Q: What is the target here, and where on it does the binder sit? These are the two starting sequences.
Target: MEVGGKVECAVAAKRMWKAAFEDGHTCMPKAVTHAISHVSYDGPGFSQGSLRTIHLHRSYAEHLSQEQHPQHVVYHVKEQLEKVDPQNFKMKGKFLEGGFLNILVKKYTQSVHIEGTSPNTCIVHWYVEYEALSEEHQAHILTVFQELVPLGYKAIESYLLSHDDYKE
Starting binder: SEEEVVKELKKIAKEYLKKVKSSNDAIKLVLELKKVAVDNNVFSDEALDVQAKTADELSERFGEEAGRILNVIRQFVF

Folding the sequences together gives this model.
Amino acid sequence: MEVGGKVECAVAAKRMWKAAFEDGHTCMPKAVTHAISHVSYDGPGFSQGSLRTIHLHRSYAEHLSQEQHPQHVVYHVKEQLEKVDPQNFKMKGKFLEGGFLNILVKKYTQSVHIEGTSPNTCIVHWYVEYEALSEEHQAHILTVFQELVPLGYKAIESYLLSHDDYKE
Amino acid sequence: SEEEVVKELKKIAKEYLKKVKSSNDAIKLVLELKKVAVDNNVFSDEALDVQAKTADELSERFGEEAGRILNVIRQFVF
Repeated sequence: MEVGGKVECAVAAKRMWKAAFEDGHTCMPKAVTHAISHVSYDGPGFSQGSLRTIHLHRSYAEHLSQEQHPQHVVYHVKEQLEKVDPQNFKMKGKFLEGGFLNILVKKYTQSVHIEGTSPNTCIVHWYVEYEALSEEHQAHILTVFQELVPLGYKAIESYLLSHDDYKE
Repeated sequence: SEEEVVKELKKIAKEYLKKVKSSNDAIKLVLELKKVAVDNNVFSDEALDVQAKTADELSERFGEEAGRILNVIRQFVF
């Protein structure tokens, strides 16, 4: 099963690639300061074969859940980087822990390609392959990924538009 | 401004909570609140509280499974 889309961004492709992927361990905690505490790797940074873990602030994760005291609080998302092609701004990663695993999907893998459309604009082409927890989850999965994936890139775009990181 | 964004979040939540008829409608509402916050770069405690209280009410209406989905949506950053 699959879902995909594109996100138009008012920043150069290389800037978005650096911010979201190549130098994401520096940029993400700045761009999503309230939610991301740090990004760690098991391996040599954002490269093929590495494991990337995005860590949420414990207080942020627990703040969002306080009134429900939910049985499930997500503290990190771990991804195996299966393909990394920095020359073409392409990556593929399989999610191993956290996120929507055992909430909506049994497994899921993202593929991303950032296409430059002008010196200062790009399109992020995103694609998710997944196995749903059940057939009943299908409508929810489509709604969630179609609406939610663009928001991550828009948050990074917003940060880049108000800062000078990675200009060049 | 931050105050104007929080006011908008409250208005959206109040108006659309009474229109939600399914768990998919609930997911869309929580996503819309998140979109408003992200688009305006507003992540204050008050803005997060509006989203949390909205998700809590929707979880009460549609059950624990829906609530878990809504919580992960609010936490999602990539």

A: The target is a Bet v I/major latex protein domain from the fern family Pteridaceae. The binder is a 78-residue helical miniprotein. Its helix 2 lies along the target's long helix, near His140, Thr143, Leu148 and Leu151. Helix 3 sits by Tyr60 and His63. Helix 4 runs between Leu64 and the loop holding Phe100 and Ile103, and the tail after it reaches Val32, Met28 and Ile156. Every structure and every change in binding discussed here is computed by a model, not measured.

Q: Start near the end of binder helix 4, with the mutations R74M and Q75L. What happens?

A: The variant comes out ahead in the prediction, so both mutations enter the working design. Arg74 touches the target's Leu64 and bonds to its backbone; Met74 loses that side-chain hydrogen bond but still packs there, and residue 74's own backbone stays bonded to Tyr60. Gln75 meets only Leu64, whereas Leu75 also reaches Leu56, Tyr60 and Ala61. A plausible reason is that a greasy side chain suits this largely greasy patch better than an amide.

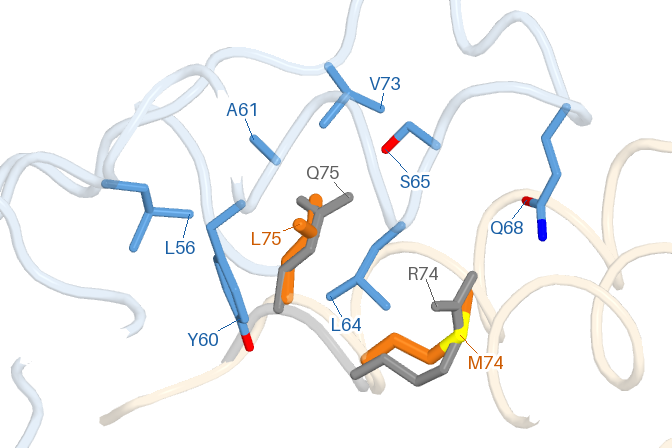
R74M and Q75L beside target residues Leu56, Tyr60, Ala61 and Leu64, with the old side chains in gray, the new in orange and the target in blue. Only one of the repeated predictions is pictured each time, with dashes for its possible hydrogen bonds; a bond that most other predictions lack is treated as absent in the text.

Q: Now take V38F at the end of helix 2, Q51M in helix 3 and M74A in helix 4, together.

A: That variant is predicted to be strongly damaging, and the working design stays as it was. Phe38 trades the target's Leu151 for Val32. Met51 gains a contact with Leu64, which Gln51 hardly meets, while Ala74 gives up its own packing there and keeps only the backbone bond to Tyr60. Alanine may simply be too short to cover Leu64, but the three mutations can't be separated.

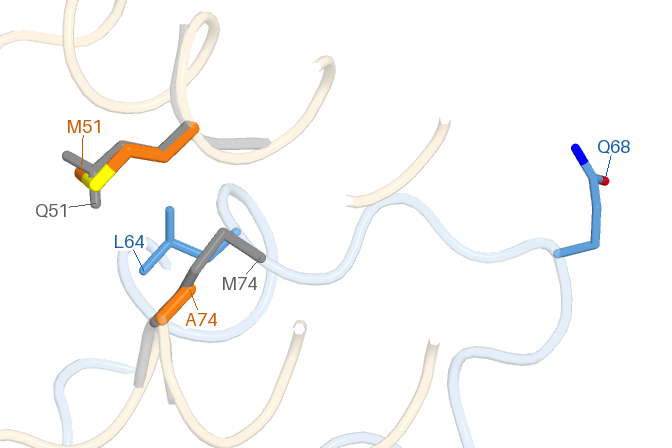
M74A and Q51M near target residues Leu64 and Gln68.

Q: What about K34Y on helix 2 with A52L on helix 3?

A: Computed binding goes down sharply, and neither mutation is kept. Lys34 lies along the target's Leu148 and Leu151; Tyr34 holds only Leu151. Leu52 adds Tyr60 and His63 to the Leu64 contact Ala52 already has, yet the whole binder shifts, and neighboring Asp45 and Leu48 each lose a contact. The bulkier Leu52 may crowd helix 3, though Tyr34 could equally be to blame.

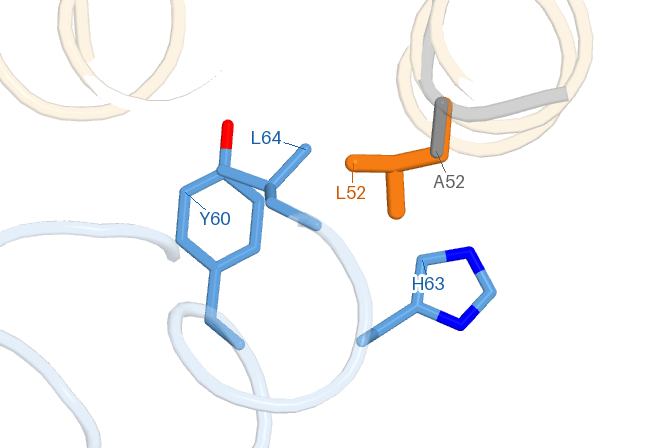
A52L near target residues Tyr60, His63 and Leu64, with the old binder laid onto the new pose.

Q: Staying on helix 2, how does the variant with L31N and K35E fare?

A: It is predicted to bind far worse, so the working design is unchanged. Leu31 packs against the target's Glu147 and Leu148, and Lys35 against Leu151. With both replaced, the model no longer settles on a placement for the binder, so there are no new contacts to read. One likely factor is that polar Asn31 is a poor partner for greasy Leu148.

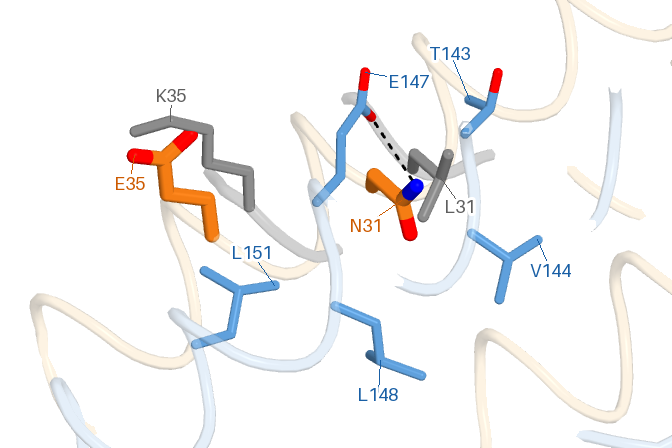
L31N and K35E facing target residues Thr143, Glu147, Leu148 and Leu151.

Q: And in helix 4, I73E with L75M?

A: This pair is predicted to destabilize the complex badly, and it is dropped. Ile73 nestles among the target's Phe100, Val144 and Leu148; Glu73 keeps only Val144. Met75 holds on to Leu56 and picks up Val74, but loses Tyr60, Ala61 and Leu64. Placing a charge in such a greasy pocket probably costs a good deal, although Met75 may add to the loss.

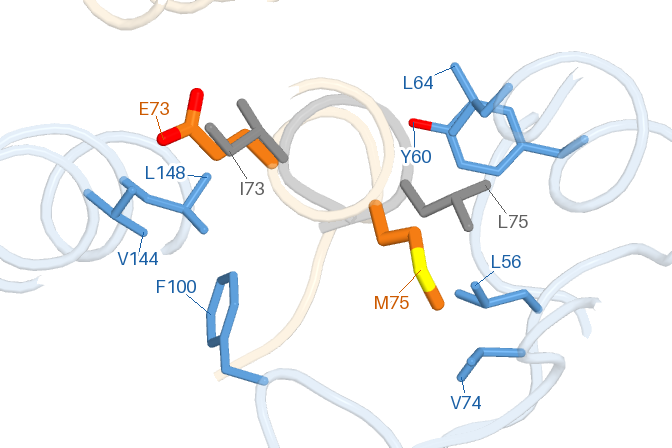
I73E and L75M near target residues Phe100, Val144, Leu148, Leu56 and Leu64.

Q: Next come D45N at helix 3 and R68F on helix 4.

A: The variant falls far behind in the prediction, and the working design stands. Asp45 packs on the target's His63 and bonds to it through its own backbone; Asn45 keeps no lasting contact. Phe68 does gain ground, adding His69 and His72 to the Ile103 contact that Arg68 has. Losing a negative charge beside a histidine may matter more than that gain, but the pair doesn't prove it.

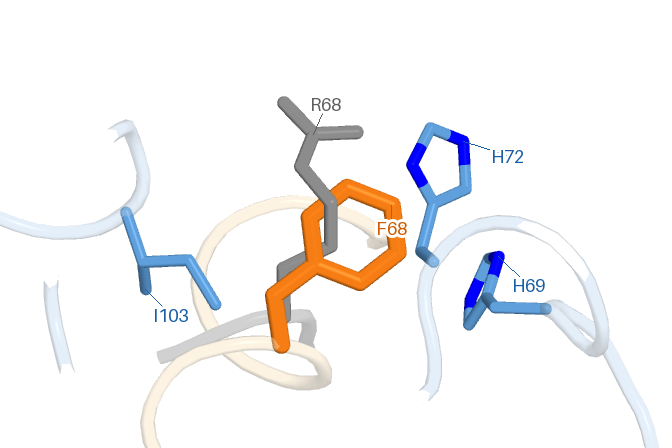
R68F beside target residues His69, His72 and Ile103.

Q: Does D45Y, combined with I73E, turn out any differently?

A: No, computed binding again drops steeply, and both mutations are left out. The working design has Asp45 against His63 and Ile73 against Phe100, Val144 and Leu148. In this variant the model finds no placement it trusts, so neither new side chain can be assigned a contact. Glu73 again puts a charge where the surroundings are greasy, which is a likely part of the trouble.

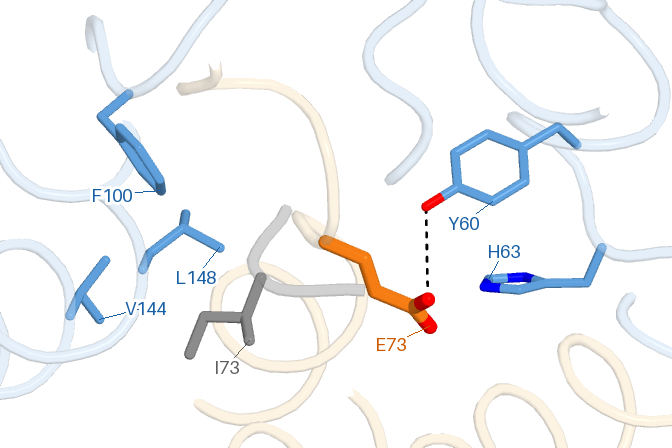
I73E near target residues Phe100, Val144 and Leu148.

Q: Try three at once: K34A on helix 2, D45F on helix 3 and F76L in the tail.

A: The trio is predicted to be highly damaging and is not carried forward. Ala34 hardly reaches Leu151 and loses Leu148, Phe45 has no stable partner where Asp45 met His63, and Leu76 keeps Phe100 but not Leu148. Asp49 also loses its hydrogen bond to His63. Shorter side chains at 34 and 76 plausibly leave gaps, but the blame can't be divided.

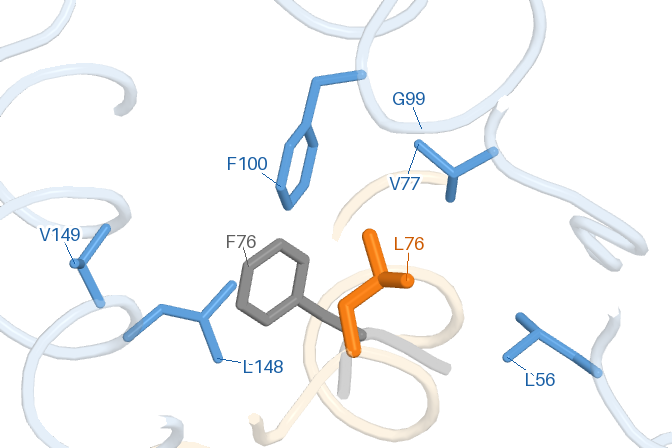
F76L near target residues Phe100, Leu148, Leu56 and Val77.

Q: What of S23A at the start of helix 2 with M74Q in helix 4?

A: Here computed binding goes up, and the working design now carries Ala23 and Gln74 alongside Leu75. The direct contacts hardly change. Residue 23 only grazes the target's His140 either way, and Gln74, like Met74, packs on Leu64 while its backbone bonds to Tyr60. Elsewhere Asn24 gains a hydrogen bond to Thr143, while Phe76 loses Phe100. These contacts don't clearly explain the gain.

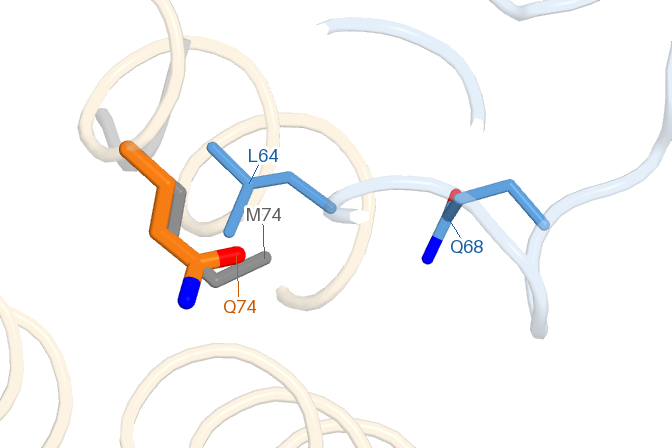
M74Q near target residues Leu64 and Gln68.

Q: From that new working design, consider L31E together with E64K and E65K on helix 4.

A: It is predicted to bind much worse, and all three are rejected. Leu31 packs on the target's Thr143, Glu147 and Leu148, Glu64 lightly touches His69 and His72, and Glu65 hydrogen-bonds to His137. After the changes, no dependable placement remains. As with asparagine at 31, a polar side chain facing Leu148 is a reasonable suspect, but the two charge reversals may contribute.

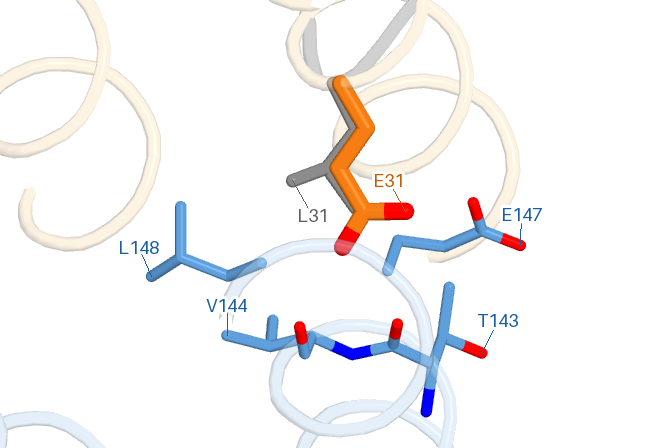
L31E near target residues Thr143, Glu147 and Leu148, with the variant laid onto the earlier design's pose.

Q: And E64L on helix 4 with V77A in the tail?

A: The prediction puts this variant far behind, so the working design keeps Glu64 and Val77. Leu64 of the binder packs on the target's His69. Val77 packs on Val32 and Gly152 and pairs with Gly152 backbone to backbone; Ala77 only brushes Val32, Ala35 and Tyr60. The smaller side chain probably fills the tail's site poorly, though E64L is not cleared.

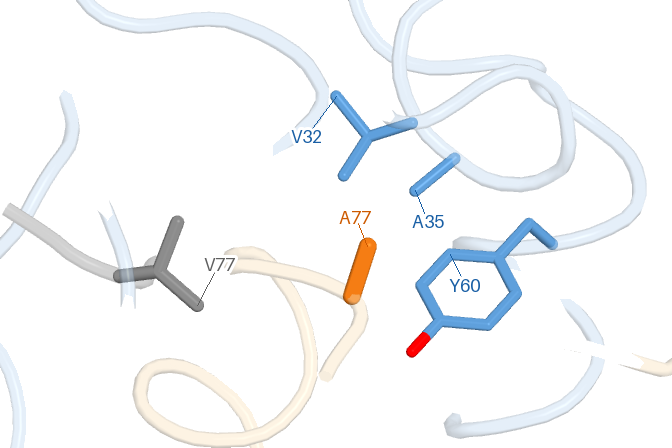
V77A near target residues Val32, Ala35 and Tyr60, with the old binder laid onto the new pose.

Q: How about V72R in helix 4, with residue 74 going back to methionine through Q74M?

A: The pair is tolerated: computed binding stays about level, so the working design keeps Val72 and Gln74. Arg72 still touches Phe100 and Ile103, adds the target's Val74 and hydrogen-bonds to the backbone of Gly99. Met74 makes the same contacts as Gln74. Asn24, however, loses its bond to Thr143, and such gains and losses may roughly cancel.

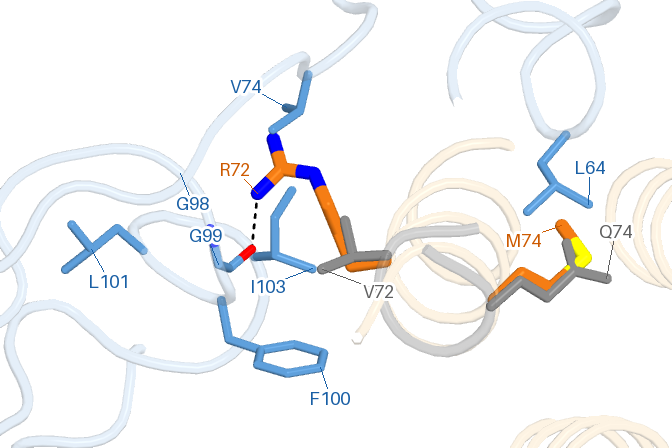
V72R and Q74M near target residues Val74, Gly99, Phe100, Ile103 and Leu64.

Q: Now N24L on helix 2, V72T on helix 4 and F76Q in the tail.

A: This variant is predicted to be advantageous, and all three mutations join the working design. Leu24 gives up hydrogen bonds to His140 and Thr143 but packs on both. Thr72 keeps Phe100 and loses Gly99 and Ile103. Gln76 leaves Leu56, Val74, His76 and Val77 of the target for Phe100, while Phe78 newly reaches Met28 and Ile156. The contact list alone doesn't account for the gain, nor show which mutation brings it.

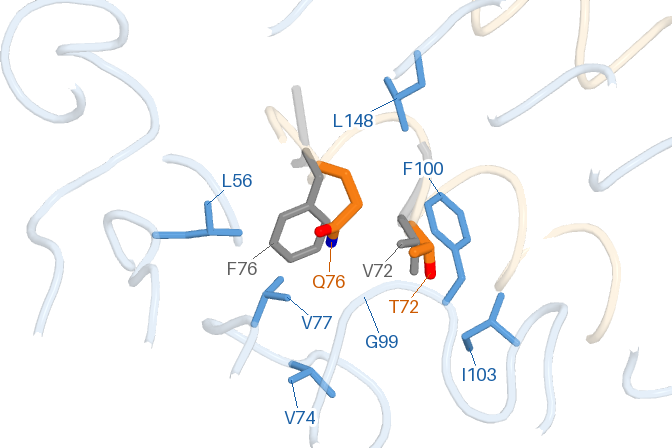
F76Q and V72T near target residues Phe100, Gly99, Ile103, Leu56 and Val74.

Q: What do Q51I on helix 3 and N71H on helix 4 do to that design?

A: They are predicted to be damaging, plainly though not drastically, and are not kept. Gln51 barely meets the target's Leu64, and Ile51 finds no steady partner. Asn71 hydrogen-bonds to the backbone of Leu64 and to Ser65; His71 keeps the first bond and swaps the second for one to Gln68. Losing Ser65 may hurt, but Leu48 also drops its contact with Leu64.

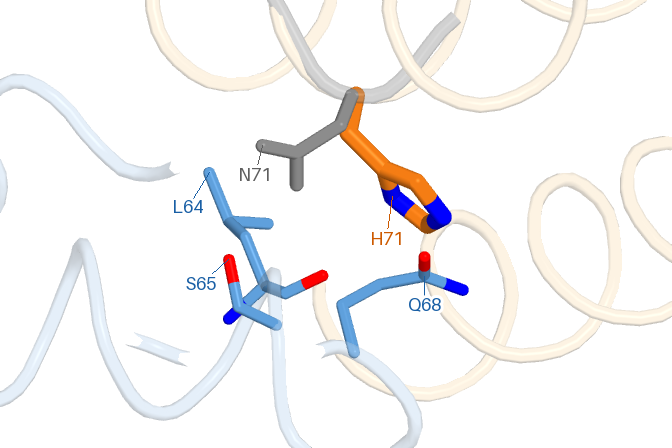
N71H near target residues Leu64, Ser65 and Gln68.

Q: And A23E on helix 2, F43H in the loop and V77F in the tail?

A: Computed binding is essentially unchanged, so the working design stays as it is. Glu23 packs on His140, which Ala23 only grazes. His43 keeps Phe43's contact with the target's His34 and adds a hydrogen bond. Phe77 stays on Val32 and exchanges Ile36 for Ala35 and Gly152. Asn71 loses its bond to the Leu64 backbone, which may offset the new contacts.

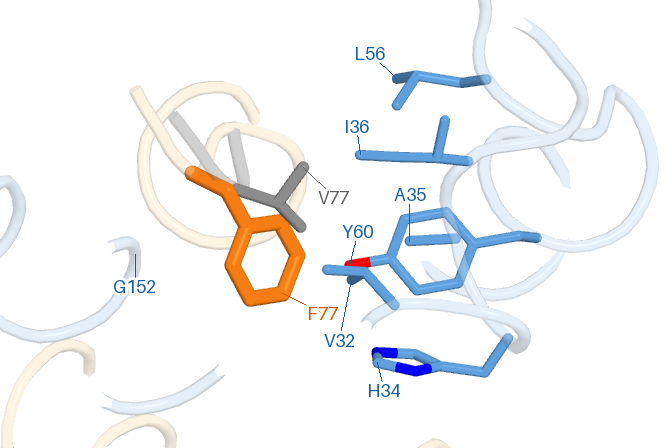
V77F near target residues Val32, Ala35, Ile36 and Gly152.

Q: Which design stands at the end?

A: It is the one with S23A, N24L, V72T, R74Q, Q75L and F76Q relative to the start, and it is predicted to bind far better than the starting binder.
Final binder: SEEEVVKELKKIAKEYLKKVKSALDAIKLVLELKKVAVDNNVFSDEALDVQAKTADELSERFGEEAGRILNTIQLQVF

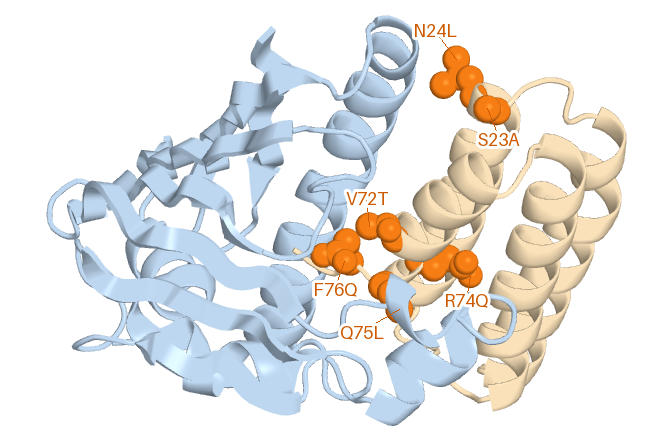
The whole final complex, with the target in pale blue, the binder in pale orange and the side chains that differ from the start as orange spheres.

Q: So what does this target want from a binder?

A: The predictions favor greasy side chains at the core. Leu31 should face Leu148, and Ile73 should face Phe100 and Val144; polar or charged replacements at either place fall far behind each time, always with a companion mutation. Leu75 suits the patch around Leu56, Ala61 and Leu64. Leu24 is favored against His140 and Thr143, though it arrives with two other mutations.

Around that core, polar residues have their place. Asp45 by His63 is worth keeping, since Asn, Tyr and Phe there all appear in strongly damaging variants. Asn71, bonded to Leu64 and Ser65, also looks preferable to His. Lys34 is the safer choice beside Leu148 and Leu151, as Ala and Tyr both feature in losing combinations.

Some positions are more forgiving. Gln or Met serves at 74, while Ala is doubtful. Position 72 accepts Val, Arg or Thr, and position 77 takes Val or Phe, with Ala suspect. Above all, the predictions advise against putting charge into the greasy center or trading away the His63 contacts for extra bulk. Because every variant combines mutations, these remain leanings, and whether any of these designs really binds is unknown.